# Mutating a minibinder against a Rha family phage regulatory protein

The target was a Rha family phage regulatory protein from Lachnospiraceae.

Target sequence: MQNIEQTLNSMEVAEMVEKEHKRLLKDIRRYEVQLGEGKIAPSDFWTQSTYKNSQNKEMPCYRITKKGCEFIAHKLTGTKGTVFTARYINRFHEMETELSTGANQELLLYLKDKLERQEAVLADIKSQTKVQGYLQARTQNTVQSEYKKEIEMRVEASMDIEYLRAVYTFAKHYPNKSIVA

Starting minibinder: MSEEELRREFERAARELAEKYAERILRAIREEDLDRVQDLADDYFDEVARELGLEDVDSLPVVVEGEADDVTLEFKFFVEDGIGFAIVKVLN

Predicted structure:
């Protein structure tokens, strides 16, 4: 199942509040300590994530919900708070609109890709199963042919009536699945 | 350097700067500029770390006090997952 909760990356939020990303991360960590003192989990507001910087090093960030942006906005005063509030409200509205108009198309593309991958896996399994069946049948046919040749040679070369009687008797009485009783 | 030695050095350096930052932070508190209070607390952390030649310190919290205008501020410094920050509290 897909998670459809909309979030903003902490780097984008930092741009909206006109703050260095590192400074915003410090703010959020501070809020987490304070929320912990009140026995409130931060999971409704943000979750930890990572990104890779220009040196390909894994760095911390957060995925921030609309509630998280609302929380952060309450920590800002004056024009800065007003501008940030307008920015995040507009951004979440844009994402809601995009989700409403493109959600079915994105789901269909995801399902189509997943179906194509499953069809490829099924085709490979079918091919492998077919090859295994051929190899098994080929081995059995080879052994059958060798047994038939040996029996034919011995019967054709034999002038020993007691030997022929024994072969006949066994062949007649041993159950043969290829012959209807 | 041991974790305890590093904490003591951080505490000593922080105490040298406590009056300076207490004055600045108290002014921001009185102006009700909460964002500036947080920025100044982090500037305080950063200045102490810079004087010690350290970028990040993975140690137990360091607590120092600073006074300005008969107000006592408590500064608690943390480092978690490579991110250093400070929490300021008014004690009186």
């Amino acid at each position: 199942m897909q998670n459809i909760e909309q979030t903003l990356n902490s780097m984008e939020v930092a741009e909206m509040v006109e703050k260095e990303h590192k400074r915003l991360l410090k703010d959020i960590r501070r809020y987490e300590v304070q929320l912990g003192e009140g026995k409130i989990a931060p999971s409704d507001f943000w979750t930890q994530s990572t990104y890779k910087n220009s040196q390909n090093k894994e760095m911390p960030c957060y995925r921030i919900t609309k509630k998280g942006c609302e929380f952060i906005a309450h920590k800002l005063t004056g024009t800065k708070g007003t501008v940030f509030t307008a920015r995040y409200i507009n951004r979440f509205h844009e994402m809601e609109t995009e989700l409403s108009t493109g959600a079915n198309q994105e789901l269909l593309l995801y399902l189509k890709d997943k179906l194509e991958r499953q069809e490829a896996v099924l085709a490979d399994i079918k091919s492998q199963t077919k090859v295994q069946g051929y190899l098994q049948a080929r081995t059995q046919n080879t052994v059958q042919s060798e047994y038939k040749k040996e029996i034919e040679m011995r019967v054709e070369a034999s002038m020993d009536i007691e030997y022929l009687r024994a072969v006949y008797t066994f062949a007649k009485h041993y159950p043969n699945k290829s012959i209807v009783a | 350097m041991s974790e305890e030695e590093l904490r003591r050095e951080f505490e000593r350096a922080a105490r040298e700067l406590a009056e300076k930052y207490a004055e600045r932070i108290l002014r921001a508190i009185r102006e009700e500029d909460l964002d500036r209070v947080q920025d100044l607390a982090d500037d305080y952390f950063d200045e102490v770390a810079r004087e010690l030649g350290l970028e990040d310190v993975d140690s137990l919290p360091v607590v120092v006090e600073g006074e300005a205008d008969d107000v006592t501020l408590e500064f608690k410094f943390f480092v978690e997952d490579g991110i250093g920050f400070a929490i300021v509290k008014v004690l009186n």

All structures and binding changes described here were predicted by a computational model, not observed in experiments.

## Round 1: Asp43 to Glu

Per the model, mutating binder Asp43 to Glu probably impaired recognition of the target. Asp43, on helix 2, had formed a salt bridge with target Arg23, whereas the variant could not be placed reliably. Glu keeps the charge but adds a methylene, so side-chain length may matter here. The starting design remained the parent, the best design so far and the basis for the next mutation.

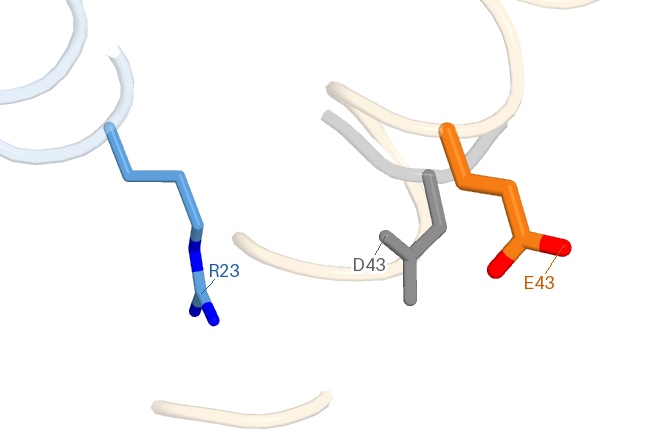
Binder Asp43 to Glu beside target Arg23, with the old side chain gray, the new one orange and the target's residues blue. The close-ups each come from a single predicted structure, whose polar contacts are dashed; the text counts only contacts that most of the models share.

## Round 2: Gln38 to Glu and Ile83 to Gln

With Gln38 to Glu and Ile83 to Gln, predicted affinity was far lower than the parent's. Gln38, on helix 2, had hydrogen-bonded to target Arg30 and rested against it. Ile83, on strand 3, had nestled among target Leu25, Lys26, Arg29 and Pro60.

No dependable complex emerged, and both mutations were dropped. A polar amide may suit Ile83's niche poorly, but neither change could be blamed individually.

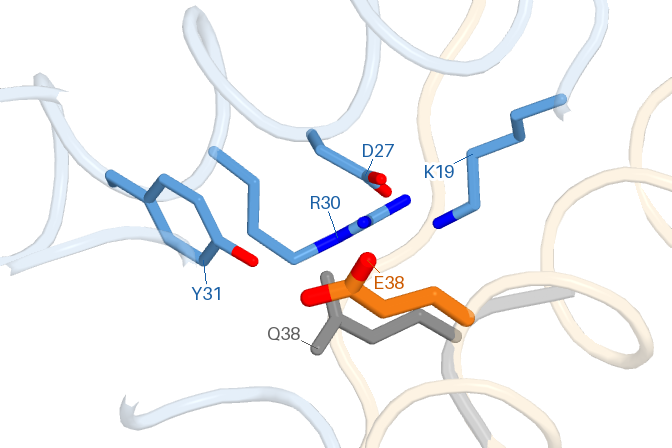
Gln38 to Glu, overlaid on the parent's pose, with target Lys19, Asp27, Arg30 and Tyr31.

## Round 3: Asp43 to His

The model flagged Asp43 to His as probably binding more loosely than the parent. The variant's position on the target was uncertain, but a mostly neutral His would be a poor substitute in the salt bridge to target Arg23. Asp43 stayed.

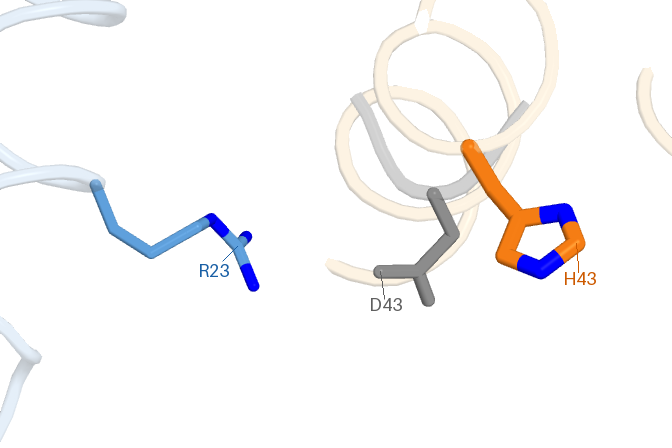
Asp43 to His next to target Arg23.

## Round 4: Gln38 to Leu

Predicted binding for the Gln38 to Leu variant seemed far weaker than for the parent. Leu cannot make a side-chain hydrogen bond to target Arg30, which suggests that this position needs a polar group. The model found no convincing arrangement in which to check that idea, and the mutation was discarded.

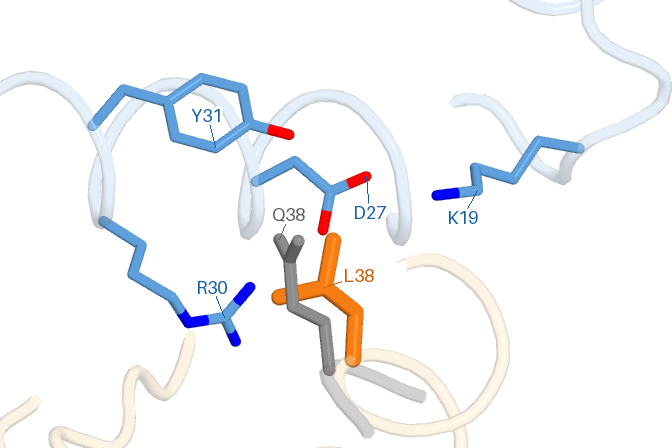
Gln38 to Leu, overlaid on the parent's pose, with target Lys19, Asp27, Arg30 and Tyr31.

## Round 5: Phe85 to His and Ala86 to Gly

As a variant of the parent, Phe85 to His with Ala86 to Gly was predicted to be a weaker binder. On strand 3, Phe85 had lain against target Lys26, Arg29, Arg30 and Val33, while Ala86 made a backbone hydrogen bond to that same Arg30.

His is smaller and more polar than Phe, and Gly can loosen a strand. Either could have contributed, and the binding geometry was unresolved. Neither was kept.

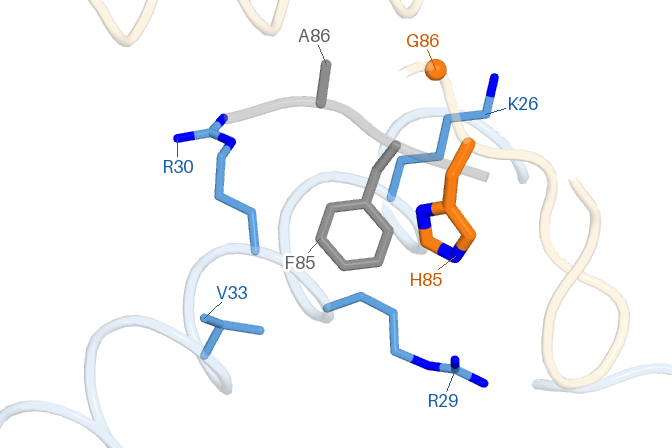
Phe85 to His and Ala86 to Gly with target Lys26, Arg29, Arg30 and Val33.

## Round 6: Asp33 to Thr and Asp39 to Lys

According to the model, Asp33 to Thr with Asp39 to Lys probably impaired recognition severely. Asp33, in a loop, had no consistent target contact, while Asp39, on helix 2, had a backbone hydrogen bond with target Arg23.

The variant lacked a trustworthy pose and was set aside. Removing two acids and adding a base plausibly worked against this positively charged target surface, though the two mutations were not separated.

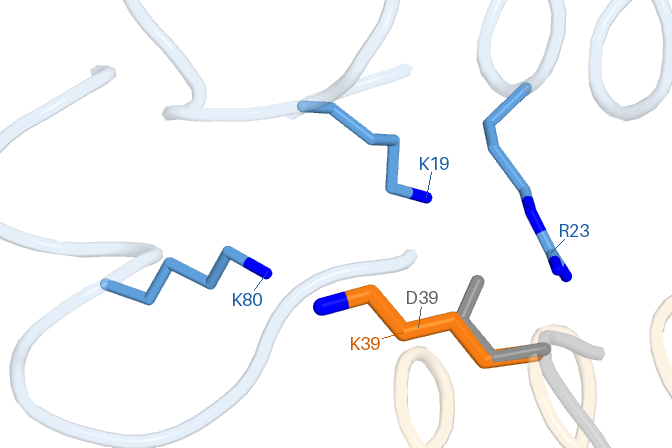
Asp39 to Lys, overlaid on the parent's pose, with target Lys19, Arg23 and Lys80.

## Round 7: Phe85 to Ile

For Phe85 to Ile, computed affinity was lower than the parent's. Ile is hydrophobic too, but its branched shape may not replace a broad ring lying across target Val33 and the long side chains of Lys26, Arg29 and Arg30. The modelled complex was too uncertain to confirm this, and Phe85 stayed.

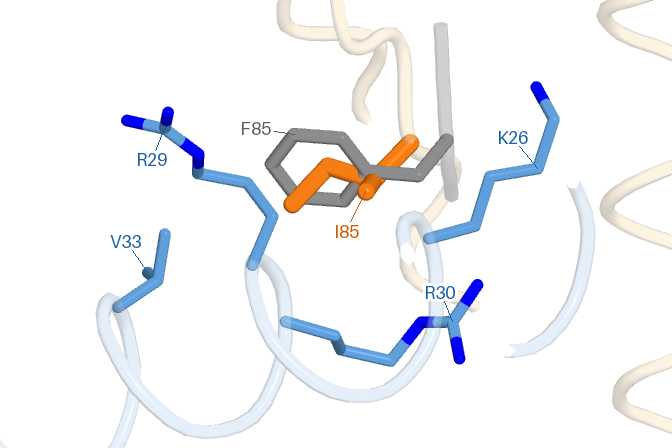
Phe85 to Ile with target Lys26, Arg29, Arg30 and Val33.

## Round 8: Leu34 to Asn and Gln38 to Asp

The model marked Leu34 to Asn with Gln38 to Asp as probably binding far more tightly than the parent. On helix 2, Asp38 replaced Gln's hydrogen bond to target Arg30 with a salt bridge and still rested against it. Binder position 34 only grazed target Lys75, before and after.

The salt bridge is a tempting explanation, although binder Asp38 and Asp39 now sat near the like charge of target Asp27. Neither mutation was tested alone, so the credit belongs to the pair. This variant became the parent.

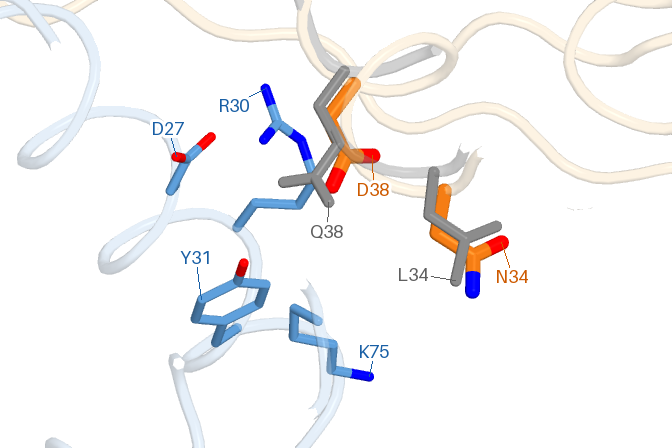
Gln38 to Asp and Leu34 to Asn with target Asp27, Arg30, Tyr31 and Lys75.

## Round 9: Asp81 to Tyr

Modelled binding strength for Asp81 to Tyr appeared far below the parent's. This loop residue traded a salt bridge with target Arg29 for packing against target Arg29 and Gln48. Neighbouring binder Glu80 also gained packing against that arginine but lost a backbone hydrogen bond to it. The added contact apparently could not repay the lost polar interactions, so Asp81 was retained.

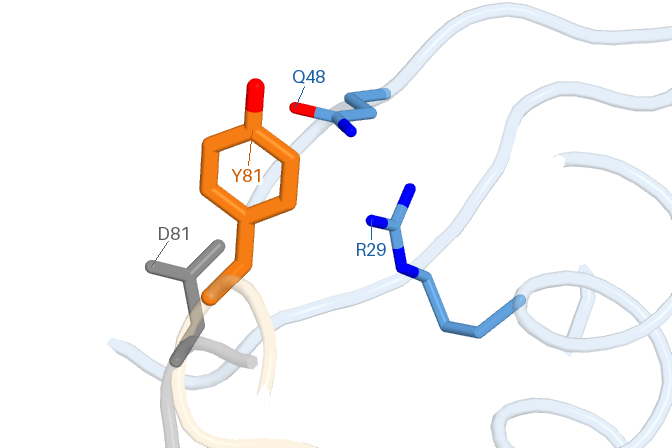
Asp81 to Tyr with target Arg29 and Gln48.

## Round 10: Gly84 to Asn

Gly84 to Asn was predicted to make a much weaker binder than the parent. Gly84, on strand 3, had made a backbone hydrogen bond to target Lys26. Adding a side chain might crowd that close approach or strain the backbone, though the model offered no reliable structure to distinguish these possibilities. The parent was unchanged.

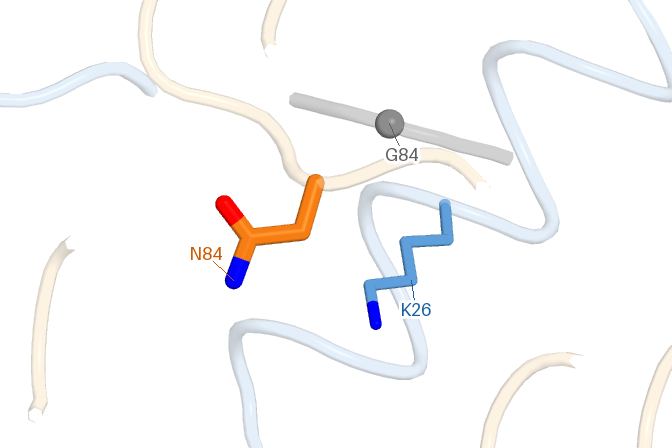
Gly84 to Asn beside target Lys26.

## Round 11: Asp42 to Asn

Per the model, Asp42 to Asn probably enhanced recognition of the target. Asp42, on helix 2, had formed a salt bridge with target Arg30 but sat close to negatively charged target Asp27. Neutral Asn hydrogen-bonded to both, kept the packing against target Lys26 and added packing against Arg23. An amide can both donate and accept hydrogen bonds, which likely suits a spot between opposite charges.

Nearby, binder Asn34 settled against target Lys75, and binder Asp35 gained a backbone-to-backbone hydrogen bond with it. Binder Asp38 shifted its packing from target Arg30 to Asp27, while binder Asp39 lost its backbone bond to target Arg23. Asn42 was carried forward.

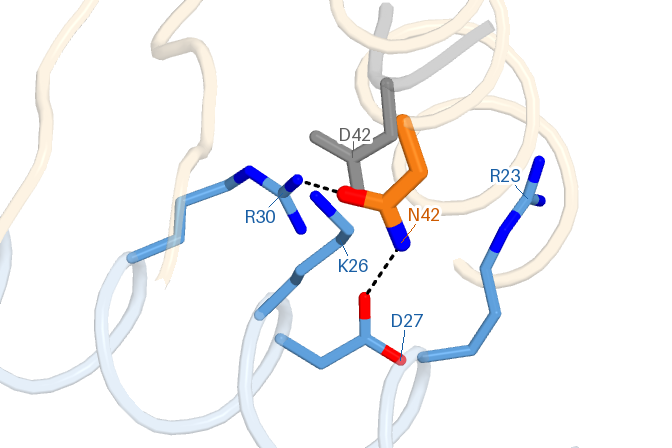
Asp42 to Asn with target Arg23, Lys26, Asp27 and Arg30.

## Round 12: Ile87 to Val

With Ile87 to Val, predicted affinity was higher than the parent's. In the parent, this strand 3 residue touched only target Val33, whereas the smaller Val touched target Arg30 as well. Binder Phe78 also gained contact with target Val33, and binder Asp39 recovered its backbone bond to target Arg23. Trimming one carbon may have let the surfaces fit more closely. This variant became the parent.

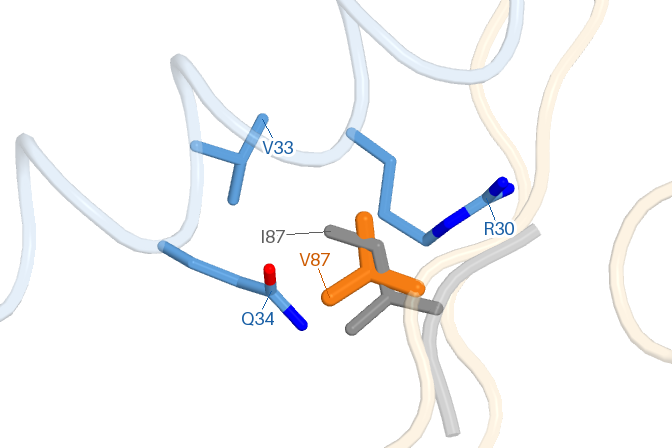
Ile87 to Val with target Arg30, Val33 and Gln34.

## Round 13: Asp43 to Leu and Glu80 to Ile

The model flagged Asp43 to Leu with Glu80 to Ile as probably binding far more loosely than the parent. Asp43 had formed a salt bridge with target Arg23, and Glu80, on strand 2, another with target Arg29. Hydrophobic replacements can make neither, which may explain why no well-defined complex appeared. Each mutation's share was unknown, and both were dropped.

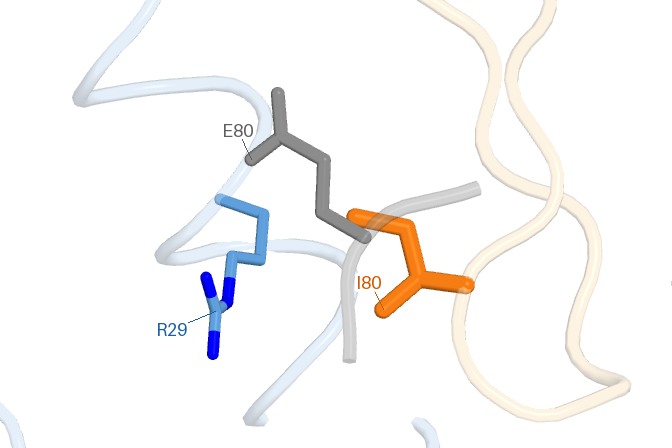
Glu80 to Ile, overlaid on the parent's pose, with target Arg29.

## Round 14: Ala41 to Gln and Val88 to Asn

Computed binding for Ala41 to Gln with Val88 to Asn seemed far weaker than for the parent. Ala41, on helix 2, had sat against target Arg30, while Val88, on strand 3, only brushed target Gln34.

Gln might crowd the arginine, or Asn might destabilize the strand. With two changes and an uncertain pose, the contacts could not settle the cause. Neither was kept.

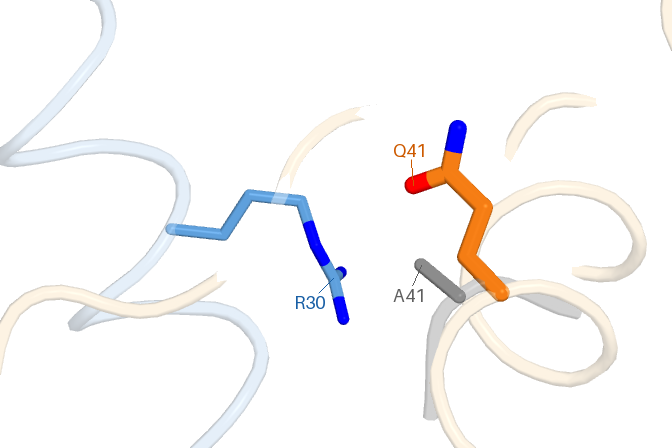
Ala41 to Gln beside target Arg30.

## Round 15: Asn42 to Asp

As a variant of the parent, Asn42 to Asp was predicted to be a far weaker binder. Asp restored the salt bridge to target Arg30 but replaced the hydrogen bond to target Asp27 with a close approach of like charges. Binder Asp35 and Asp39 also ended up near that acid. Binder Asn34 lost its packing against target Lys75, and binder Asp38 lost its packing against target Asp27 and its hydrogen bond to Tyr31.

Repulsion apparently outweighed the salt bridge, consistent with round 11. Asn42 stayed.

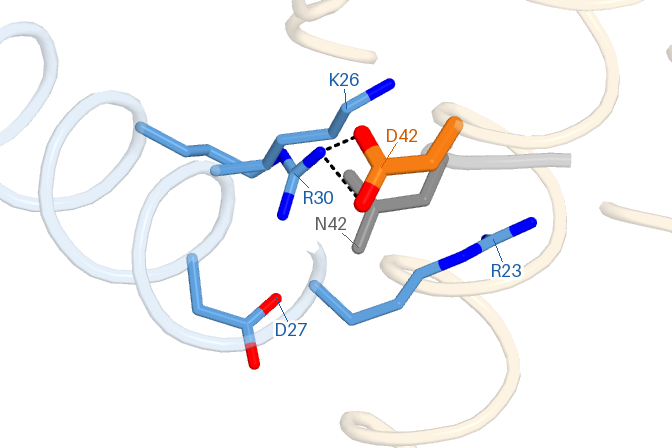
Asn42 to Asp with target Arg23, Lys26, Asp27 and Arg30.

## The final design

The best design came from round 12 and carried Leu34 to Asn, Gln38 to Asp, Asp42 to Asn and Ile87 to Val. It was predicted to bind far better than the start.

Final sequence: MSEEELRREFERAARELAEKYAERILRAIREEDNDRVDDLANDYFDEVARELGLEDVDSLPVVVEGEADDVTLEFKFFVEDGIGFAVVKVLN

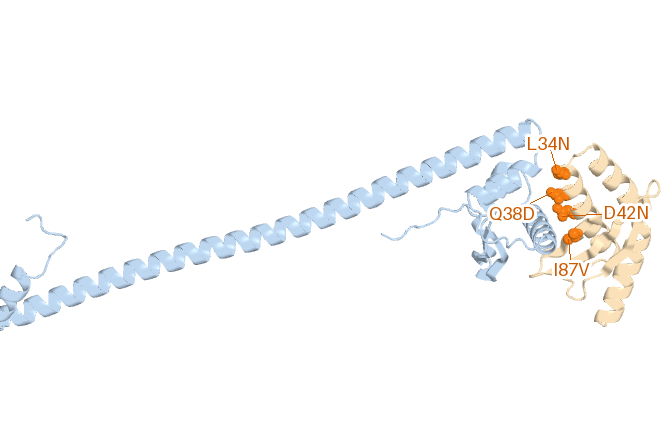
The whole final complex, with the target pale blue, the binder pale orange and side chains that differ from the start as orange spheres.

## What this target wants from a binder

The predictions favor acids facing the target's basic residues. On binder helix 2, Asp35 paired with target Lys19 and Lys80, Asp38 with target Arg30, Asp43 with target Arg23, and Asp46 with target Arg23 and Lys26. Binder Glu80 and Asp81 both engaged target Arg29. Asp38 was favored in combination with Asn34. The exception was binder position 42, where a neutral amide linking target Asp27 and Arg30 was preferred to an acid.

Along binder strand 3, the predictions favor a close hydrophobic fit against the target helix: Ile at 83, a Phe ring at 85 and a compact Val at 87, with Gly84 and Ala86 supplying backbone hydrogen bonds.

They argue against lengthening or neutralizing binder Asp43, putting Leu at 38 or Asp at 42, swapping Phe85 for Ile or Gly84 for Asn, and trading salt bridges for hydrophobic bulk.